# Recognizing a strand and its neighboring loop on TonB

An exposed protein backbone offers hydrogen bonds, but a partner that covers it must displace water and accommodate the side chains around it. This site on the *Burkholderia* energy transducer TonB posed that problem to a nanobody, presenting a strand beside a loop, with both nonpolar and charged residues nearby. Nothing was measured experimentally; all structures and binding effects were computed.

Target sequence: MNRPMLMVSAAVLTMLAGAARADAPYVDAREVARCTRLDLRNLAYPAEARRAGQGGEVTVGGVVLPDGTLSDVTVLKSSGHAVLDDAVTAAFKTIHCVADEGAQPIRMKLVANFSLR

Starting nanobody: QVQLVESGGGMVQPGGSLRLSCAASGFTFRNYIMSWVRRAPGKGPEWVSDISGDALITWYADSVKGRFTISRDNAKNTLYLQMNSLKPEDTALYYCARGGPFDSLPLGHWGQGTQVTVSS

Predicted structure:
Amino acid sequence: MNRPMLMVSAAVLTMLAGAARADAPYVDAREVARCTRLDLRNLAYPAEARRAGQGGEVTVGGVVLPDGTLSDVTVLKSSGHAVLDDAVTAAFKTIHCVADEGAQPIRMKLVANFSLR
Amino acid sequence: QVQLVESGGGMVQPGGSLRLSCAASGFTFRNYIMSWVRRAPGKGPEWVSDISGDALITWYADSVKGRFTISRDNAKNTLYLQMNSLKPEDTALYYCARGGPFDSLPLGHWGQGTQVTVSS
């Protein structure tokens, strides 16, 4: 087990670094104090999705960097409809976050549910 | 002037349900995103849910997703929160708010709140 221990150490370090980042919780954008300019009034139900009867829940995630910029923006959970996913992704990218040079990067998400009655 | 009046709170056992209402007046209700926010004993405010003016888009905090349903009736100027599968940690004073926490105006408008107590 000595060689597996050395290989486990290398794999564990790689896995721990990836797992820690992959396992870090996403915090909802409404709960991130530095990110206060989310104007949800600009997120509208896309007309083509309404006409097609398309709905669902979208989760978009990204990373708030210490300089306040957003990186690694991606769809974490698709609605099953690209037009809805794209609308939430566009809204997520409009979020304004204030720089905080002492802060750690924050994994942040925006979850929206589109429902036709 | 903007008025928001919450009602429907009460005492309920774990697993129970309650439906909160918020009567709105003094503004064009259908034009605003409306929110529920709660404040548990000894804690700061916690965002619960938002709903778009036309009621077609909703947002939920992770802690309530799947258990709570936000809705509105624009003809009656009323916001609702259906709370199912209630847990002791849902115990809080629940407020109706205009504009939501991130879209809050400098003059944010909140009601007086309605108490929800979940205890065995």

Numbering runs sequentially along each chain and follows no antibody convention. Each round compared a nanobody variant with the parent, the best design up to that point.

## Round 1: I33L+D103G

The I33L+D103G variant was predicted to bind better than the starting design. In CDR1, I33 had rested against target L40 and R41, whereas leucine touched only L40. Position 103 in CDR3 made no lasting contact as either aspartate or glycine. The contacts did not explain the gain, and neither replacement could be credited alone. Both were carried forward.

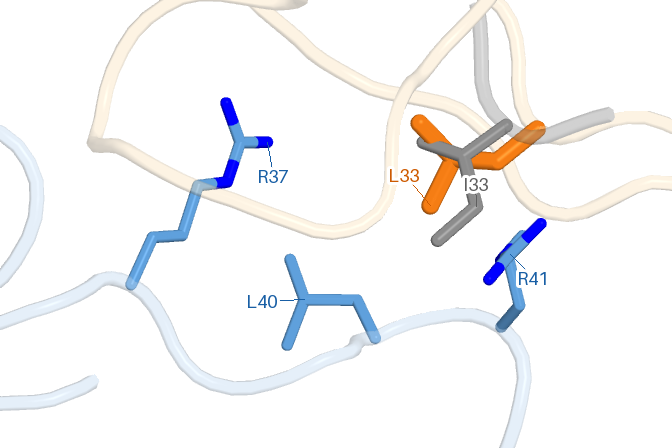
I33L near target R37, L40 and R41, with the old side chain gray, the new one orange and target residues blue. In every panel, a dashed line is a polar contact in that particular model; the description keeps to bonds found in a majority of the models.

## Round 2: S52Q

The modelled effect of S52Q was improved engagement of the target. Serine at this CDR2 position had made no persistent contact, while glutamine hydrogen-bonded to the backbone of target L40 and L43. Its longer, amide-tipped side chain plausibly suited that polar surface. Although binder L56 lost its packing against target R50 and L116, the variant became the parent.

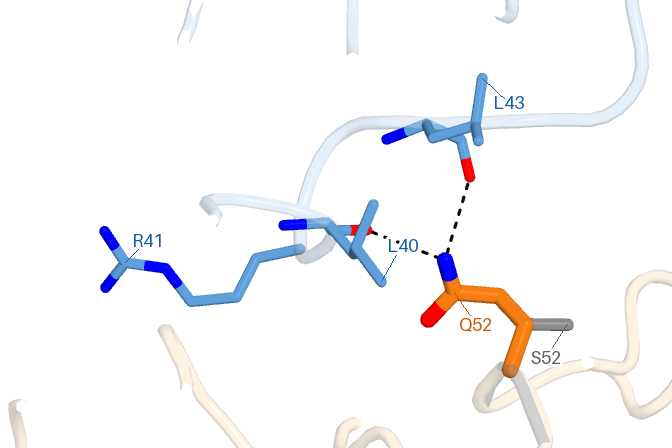
S52Q beside target L40, R41 and L43, with the old binder laid onto the new pose.

## Round 3: Q52W+W59V

With Q52W+W59V, the target was expected to be held far more weakly. W52 packed against target L40 and L43 but kept a backbone hydrogen bond only to L43. Also in CDR2, V59 touched target V111 in place of L40, L43 and A112. The pose shifted, and binder L33 lost target L40. Redistributing so much bulk probably disturbed the fit, though the two effects could not be separated.

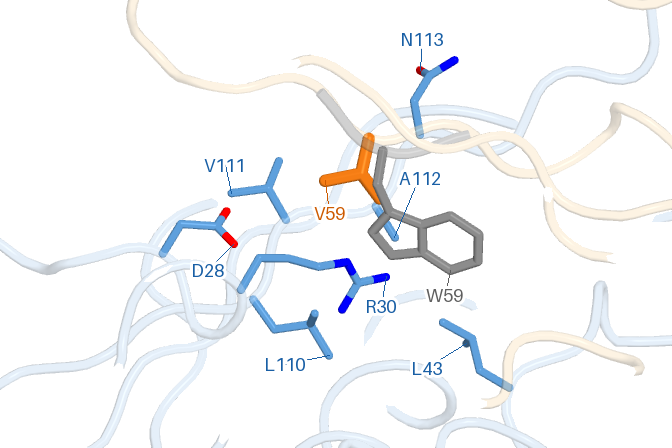
W59V among target R30, L43, V111 and A112.

## Round 4: L56A

Against the parent, L56A ranked far worse in predicted binding. Alanine preserved this CDR2 position's packing against target Y45 and its backbone hydrogen bond with target S115. Elsewhere, binder D54 gained a salt bridge to target R50, and binder W59 lost target L43. A methyl group presumably covered less nonpolar surface than leucine, even with the same partners.

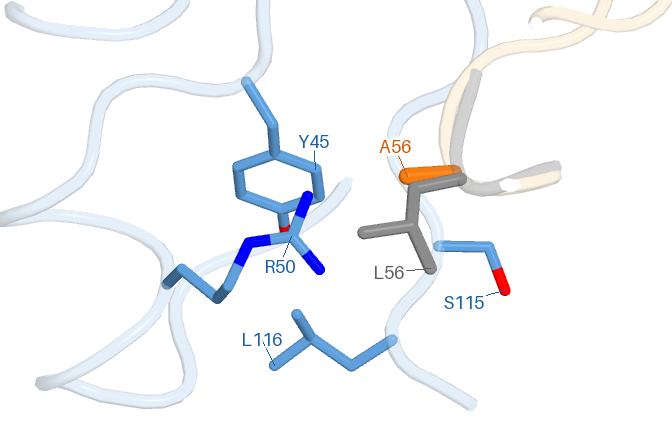
L56A near target Y45, R50, S115 and L116.

## Round 5: L56G+G108D

When L56G+G108D was introduced, the computed verdict was a large impairment. G56 kept the backbone bond to target S115 but had no side chain to lay against Y45. Position 108 in CDR3 made no regular contact before or after. New interactions, including a salt bridge from binder D54 to target R50, did not compensate. Lost packing would agree with the alanine result, although D108 might also have contributed.

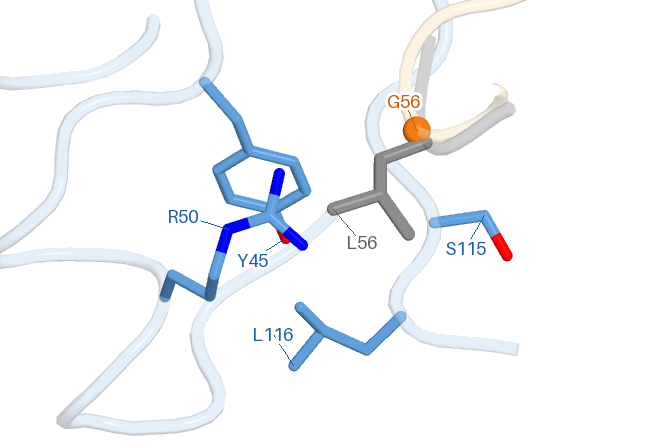
L56G near target Y45, R50, S115 and L116.

## Round 6: F102I

The binder bearing F102I was predicted to stick about as well as the parent. In CDR3, F102 had only grazed target R37, whereas isoleucine packed against target A29, R30 and L38. Binder L56 also regained target L116. The added contacts brought no evident advantage, and phenylalanine stayed.

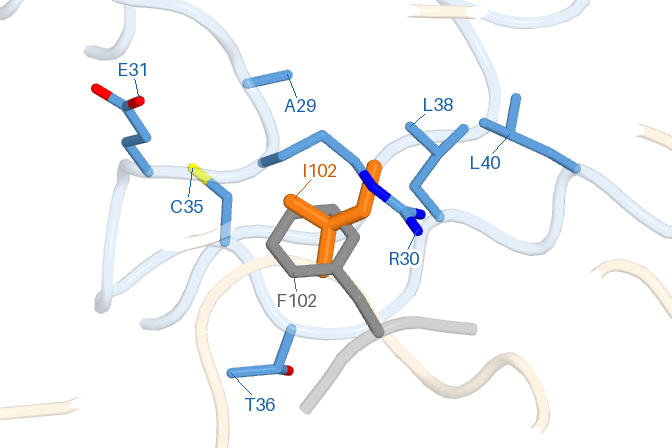
F102I with target A29, R30, L38 and their neighbors.

## Round 7: Q52E

For the Q52E variant, the modelled interface was far worse. The hydrogen bonds to the backbone of target L40 and L43 disappeared, and glutamate found no stable partner. It resembles glutamine in shape, but its carboxylate cannot donate hydrogen bonds and is costly to remove from water. A negative charge was probably ill suited to the nearby backbone carbonyls.

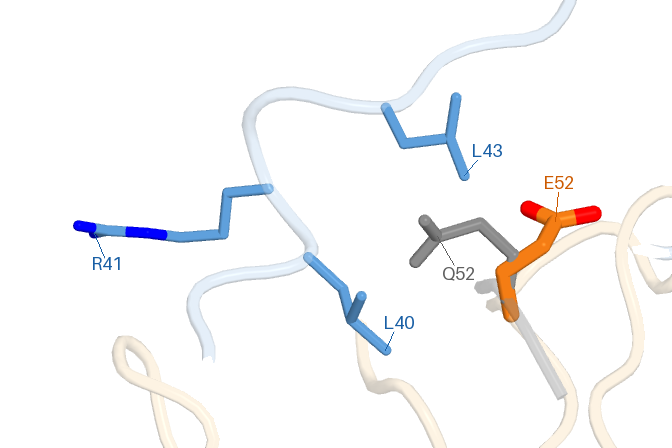
Q52E beside target L40, R41 and L43.

## Round 8: I57L

I57L greatly reduced predicted engagement relative to the parent. In CDR2, I57 had spanned target L43 and A44 in the loop and F114 in the strand. The leucine variant could not be placed reliably, so its contacts were unknown. Since these side chains are isomers, the result suggested that shape, perhaps branching next to the backbone, mattered beyond hydrophobicity.

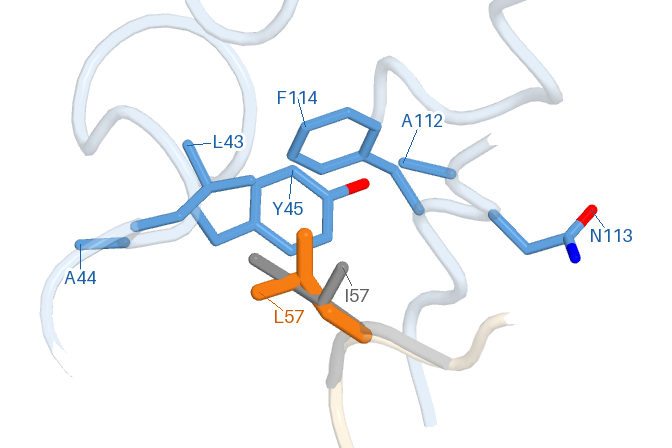
I57L among target L43, A44, Y45 and F114.

## Round 9: Q52D

With Q52D in place, the target was expected to be held more weakly. Aspartate lost the hydrogen bonds to the backbone of target L40 and L43, and binder W59 lost its packing against L43. The penalty was milder than with glutamate, possibly because the shorter side chain kept its charge farther from the target.

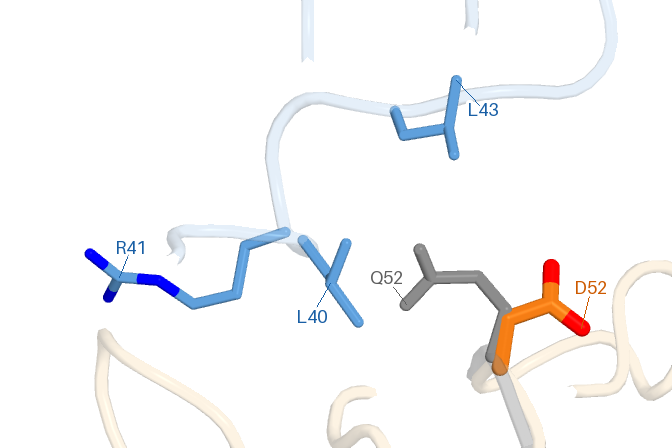
Q52D beside target L40, R41 and L43.

## Round 10: T58S

Compared with the parent, T58S was computed to bind far worse. Serine kept this CDR2 position's backbone pairing with target N113, while a further bond to N113 passed from the binder's backbone to its side chain. Binder W59 lost target L43. These modest changes hardly explained so large a penalty, but threonine's branching may have helped hold the strand extended.

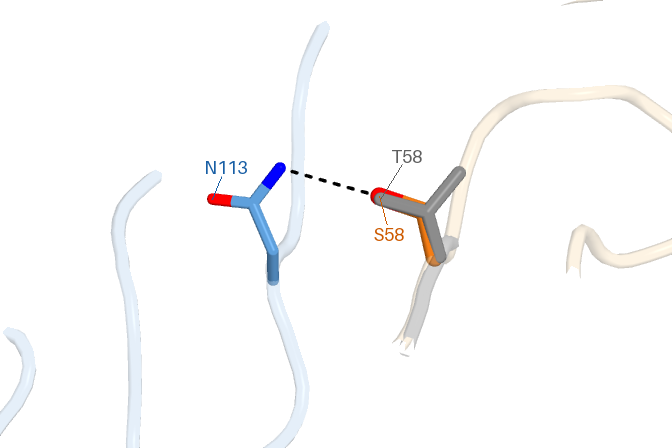
T58S opposite target N113.

## Round 11: I57Y

For I57Y, the predicted verdict was severe impairment. No trustworthy pose emerged to show what replaced isoleucine's packing against target L43, A44 and F114. A phenolic ring was plausibly too large for the space where loop and strand met.

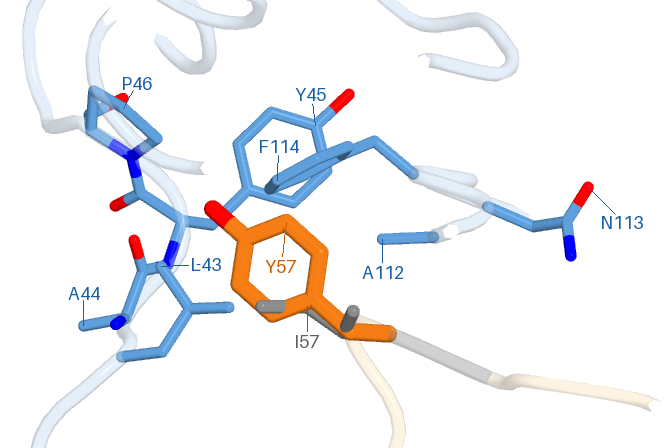
I57Y near target L43, A44 and F114, with the variant laid onto the earlier design's pose.

## Round 12: T58A

The binder bearing T58A was expected to adhere far less well than the parent. Threonine had hydrogen-bonded with target N113, but the alanine variant's placement was uncertain. Alanine has the same backbone groups, so this result, like that for serine, suggested that threonine's side chain helped position them.

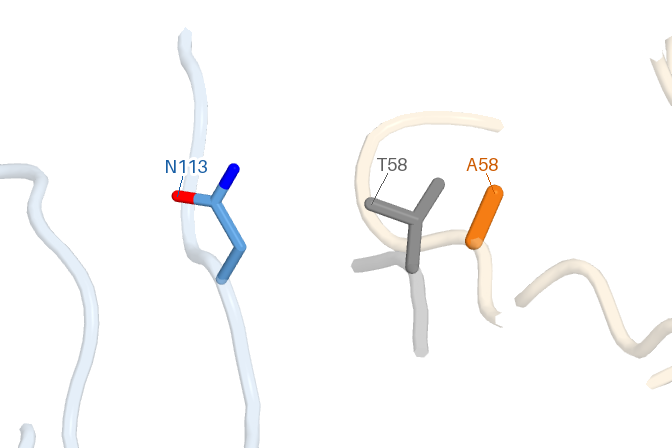
T58A opposite target N113.

## Round 13: L56E

The L56E variant was predicted to bind far worse. Glutamate retained the contacts with target Y45 and S115, added packing against R117, and formed a salt bridge with R50. An ion pair does not always repay the cost of stripping water from a charge. Together with alanine and glycine, this pointed to a preference for nonpolar bulk at binder position 56.

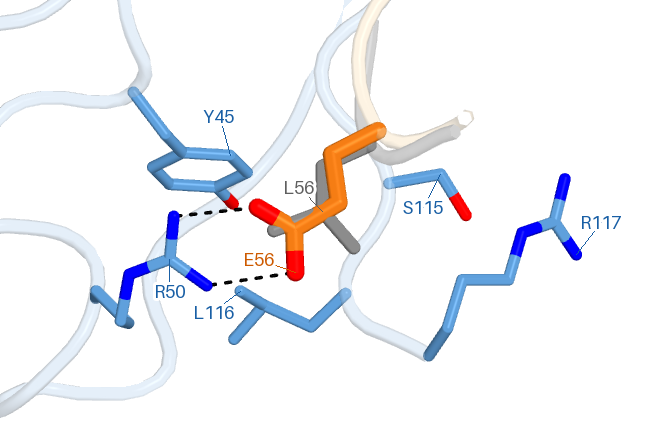
L56E near target Y45, R50, S115 and R117.

## Round 14: Q52L

The computed effect of Q52L was sharply reduced engagement. The variant had no dependable pose from which to read contacts. Leucine could not reproduce glutamine's hydrogen bonds to the backbone of target L40 and L43, and may have covered polar groups without satisfying them.

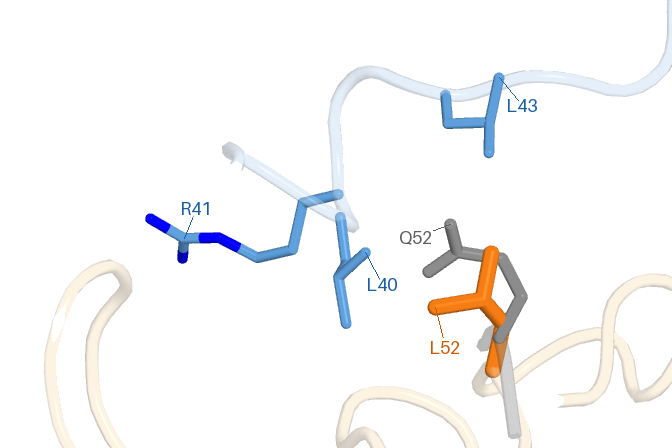
Q52L beside target L40, R41 and L43.

## Round 15: W59F

With W59F, the target was predicted to be held far more tightly. Phenylalanine kept tryptophan's contacts with target L40, L43 and A112 and added R30 and L110. Binder L56 also regained target L116, and binder I57 reached target Y45. The smaller, wholly nonpolar ring apparently fitted better and let the adjoining CDR2 residues settle. This variant became the parent.

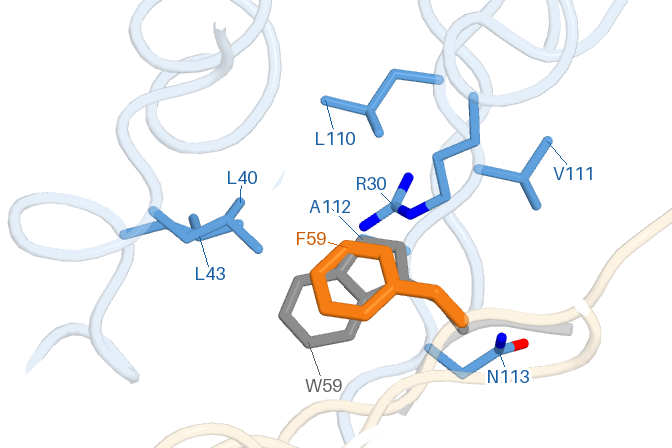
W59F among target R30, L40, L43, L110 and A112.

## Round 16: I57Y+F59V

Against the new parent, I57Y+F59V ranked far worse in modelled binding. I57 and F59 had both packed against the target's loop and strand, and the variant could not be positioned with confidence. I57Y alone had already been damaging, so the separate cost of valine remained unknown.

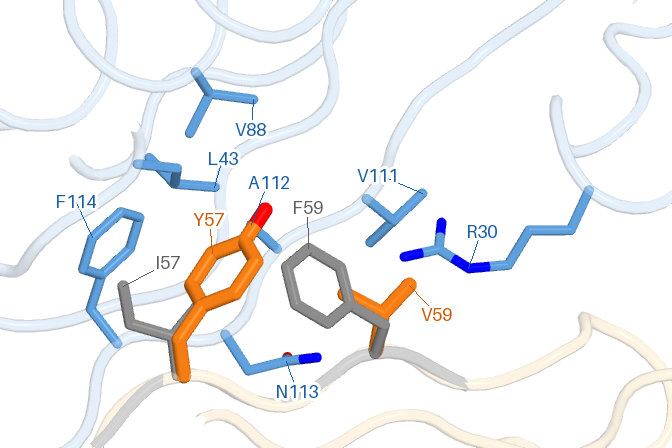
I57Y+F59V near target R30, L43, A112 and F114, with the variant laid onto the earlier design's pose.

## Round 17: I57Q

When I57Q was introduced, the computed verdict was a large loss of binding. Isoleucine had lain against target L43, A44, Y45 and F114, whereas glutamine yielded no reliable arrangement. A flexible, polar side chain was probably a poor match for this largely nonpolar patch.

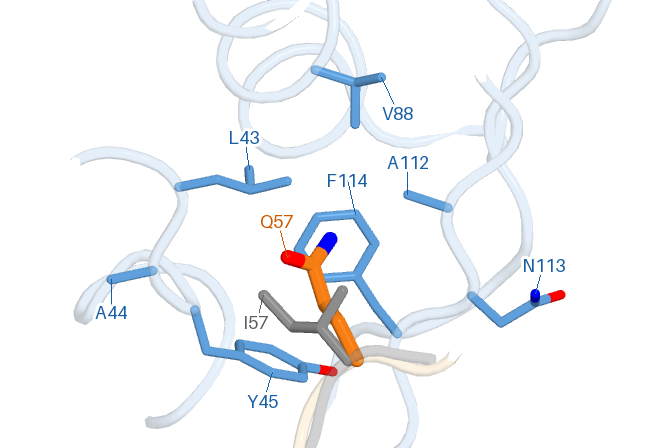
I57Q near target L43, A44, Y45 and F114, with the variant laid onto the earlier design's pose.

## Round 18: Q52N

The binder bearing Q52N was predicted to hold on about as well as the parent. Asparagine merely brushed target L43 and lacked glutamine's hydrogen bonds to the target backbone. Those bonds therefore seemed dispensable, at least with binder F59 present, and the earlier penalties may have owed more to introducing charged or nonpolar groups. Glutamine was retained.

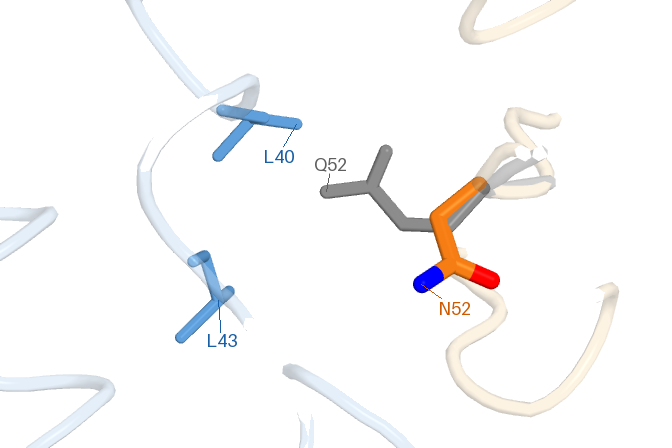
Q52N beside target L40 and L43.

## Round 19: L33F

For the L33F variant, predicted binding was about the same. Both side chains packed against target L40. In CDR3, F102 gained packing and a backbone hydrogen bond with target R41, and binder L105 reached target L38. As in round 6, extra CDR3 contacts brought no clear benefit, and leucine stayed.

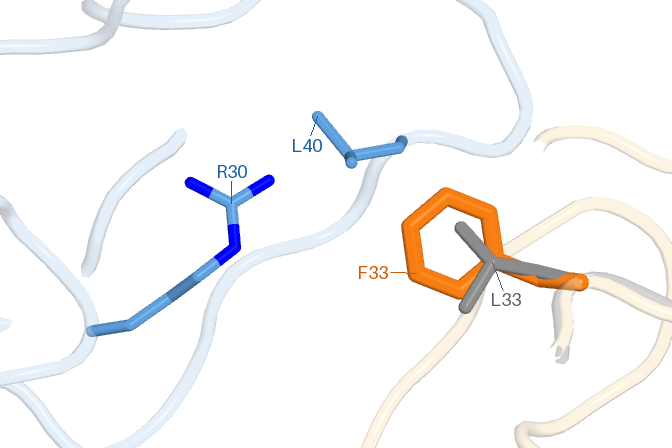
L33F near target R30 and L40.

## The final design: I33L+S52Q+W59F+D103G

The round 15 variant was the best of the series. It ranked far above the start in predicted binding, and its interface was modelled with confidence.

Final nanobody: QVQLVESGGGMVQPGGSLRLSCAASGFTFRNYLMSWVRRAPGKGPEWVSDIQGDALITFYADSVKGRFTISRDNAKNTLYLQMNSLKPEDTALYYCARGGPFGSLPLGHWGQGTQVTVSS

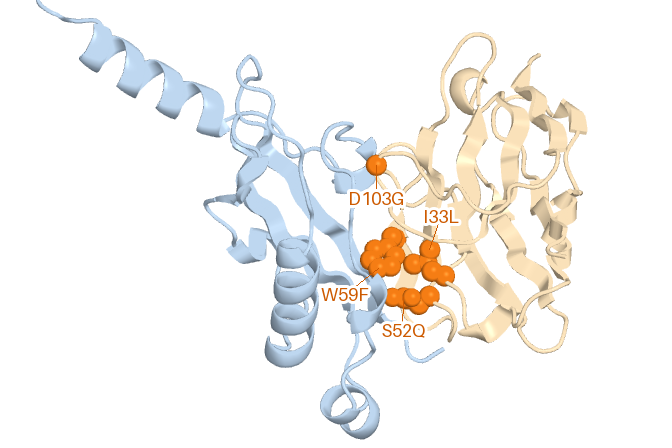
The final complex, with the target pale blue, the binder pale orange and side chains that differ from the start as orange spheres.

## What this target wants from a binder

The predictions favored an interface carried by CDR2, with the backbones of binder L56 and T58 paired to target S115 and N113. Position 56 did best with leucine's nonpolar bulk, and position 58 with branched threonine. Isoleucine suited position 57, against target L43, A44, Y45 and F114, where even leucine fared badly. At position 59, phenylalanine was strongly preferred to tryptophan. Position 52 favored a neutral amide, either glutamine or asparagine.

Around this core, binder D50, D62 and K65 formed salt bridges with target R30, K109 and E57, respectively, and binder W47 lay against target D28 and R30, although none of these was varied. Binder positions 33 and 102 tolerated the other hydrophobic residues tried.

The predictions argued against acids or leucine at 52, small or acidic residues at 56, and every replacement tried at 57 and 58. They favored side chains of suitable shape and polarity in CDR2 over simply adding contacts.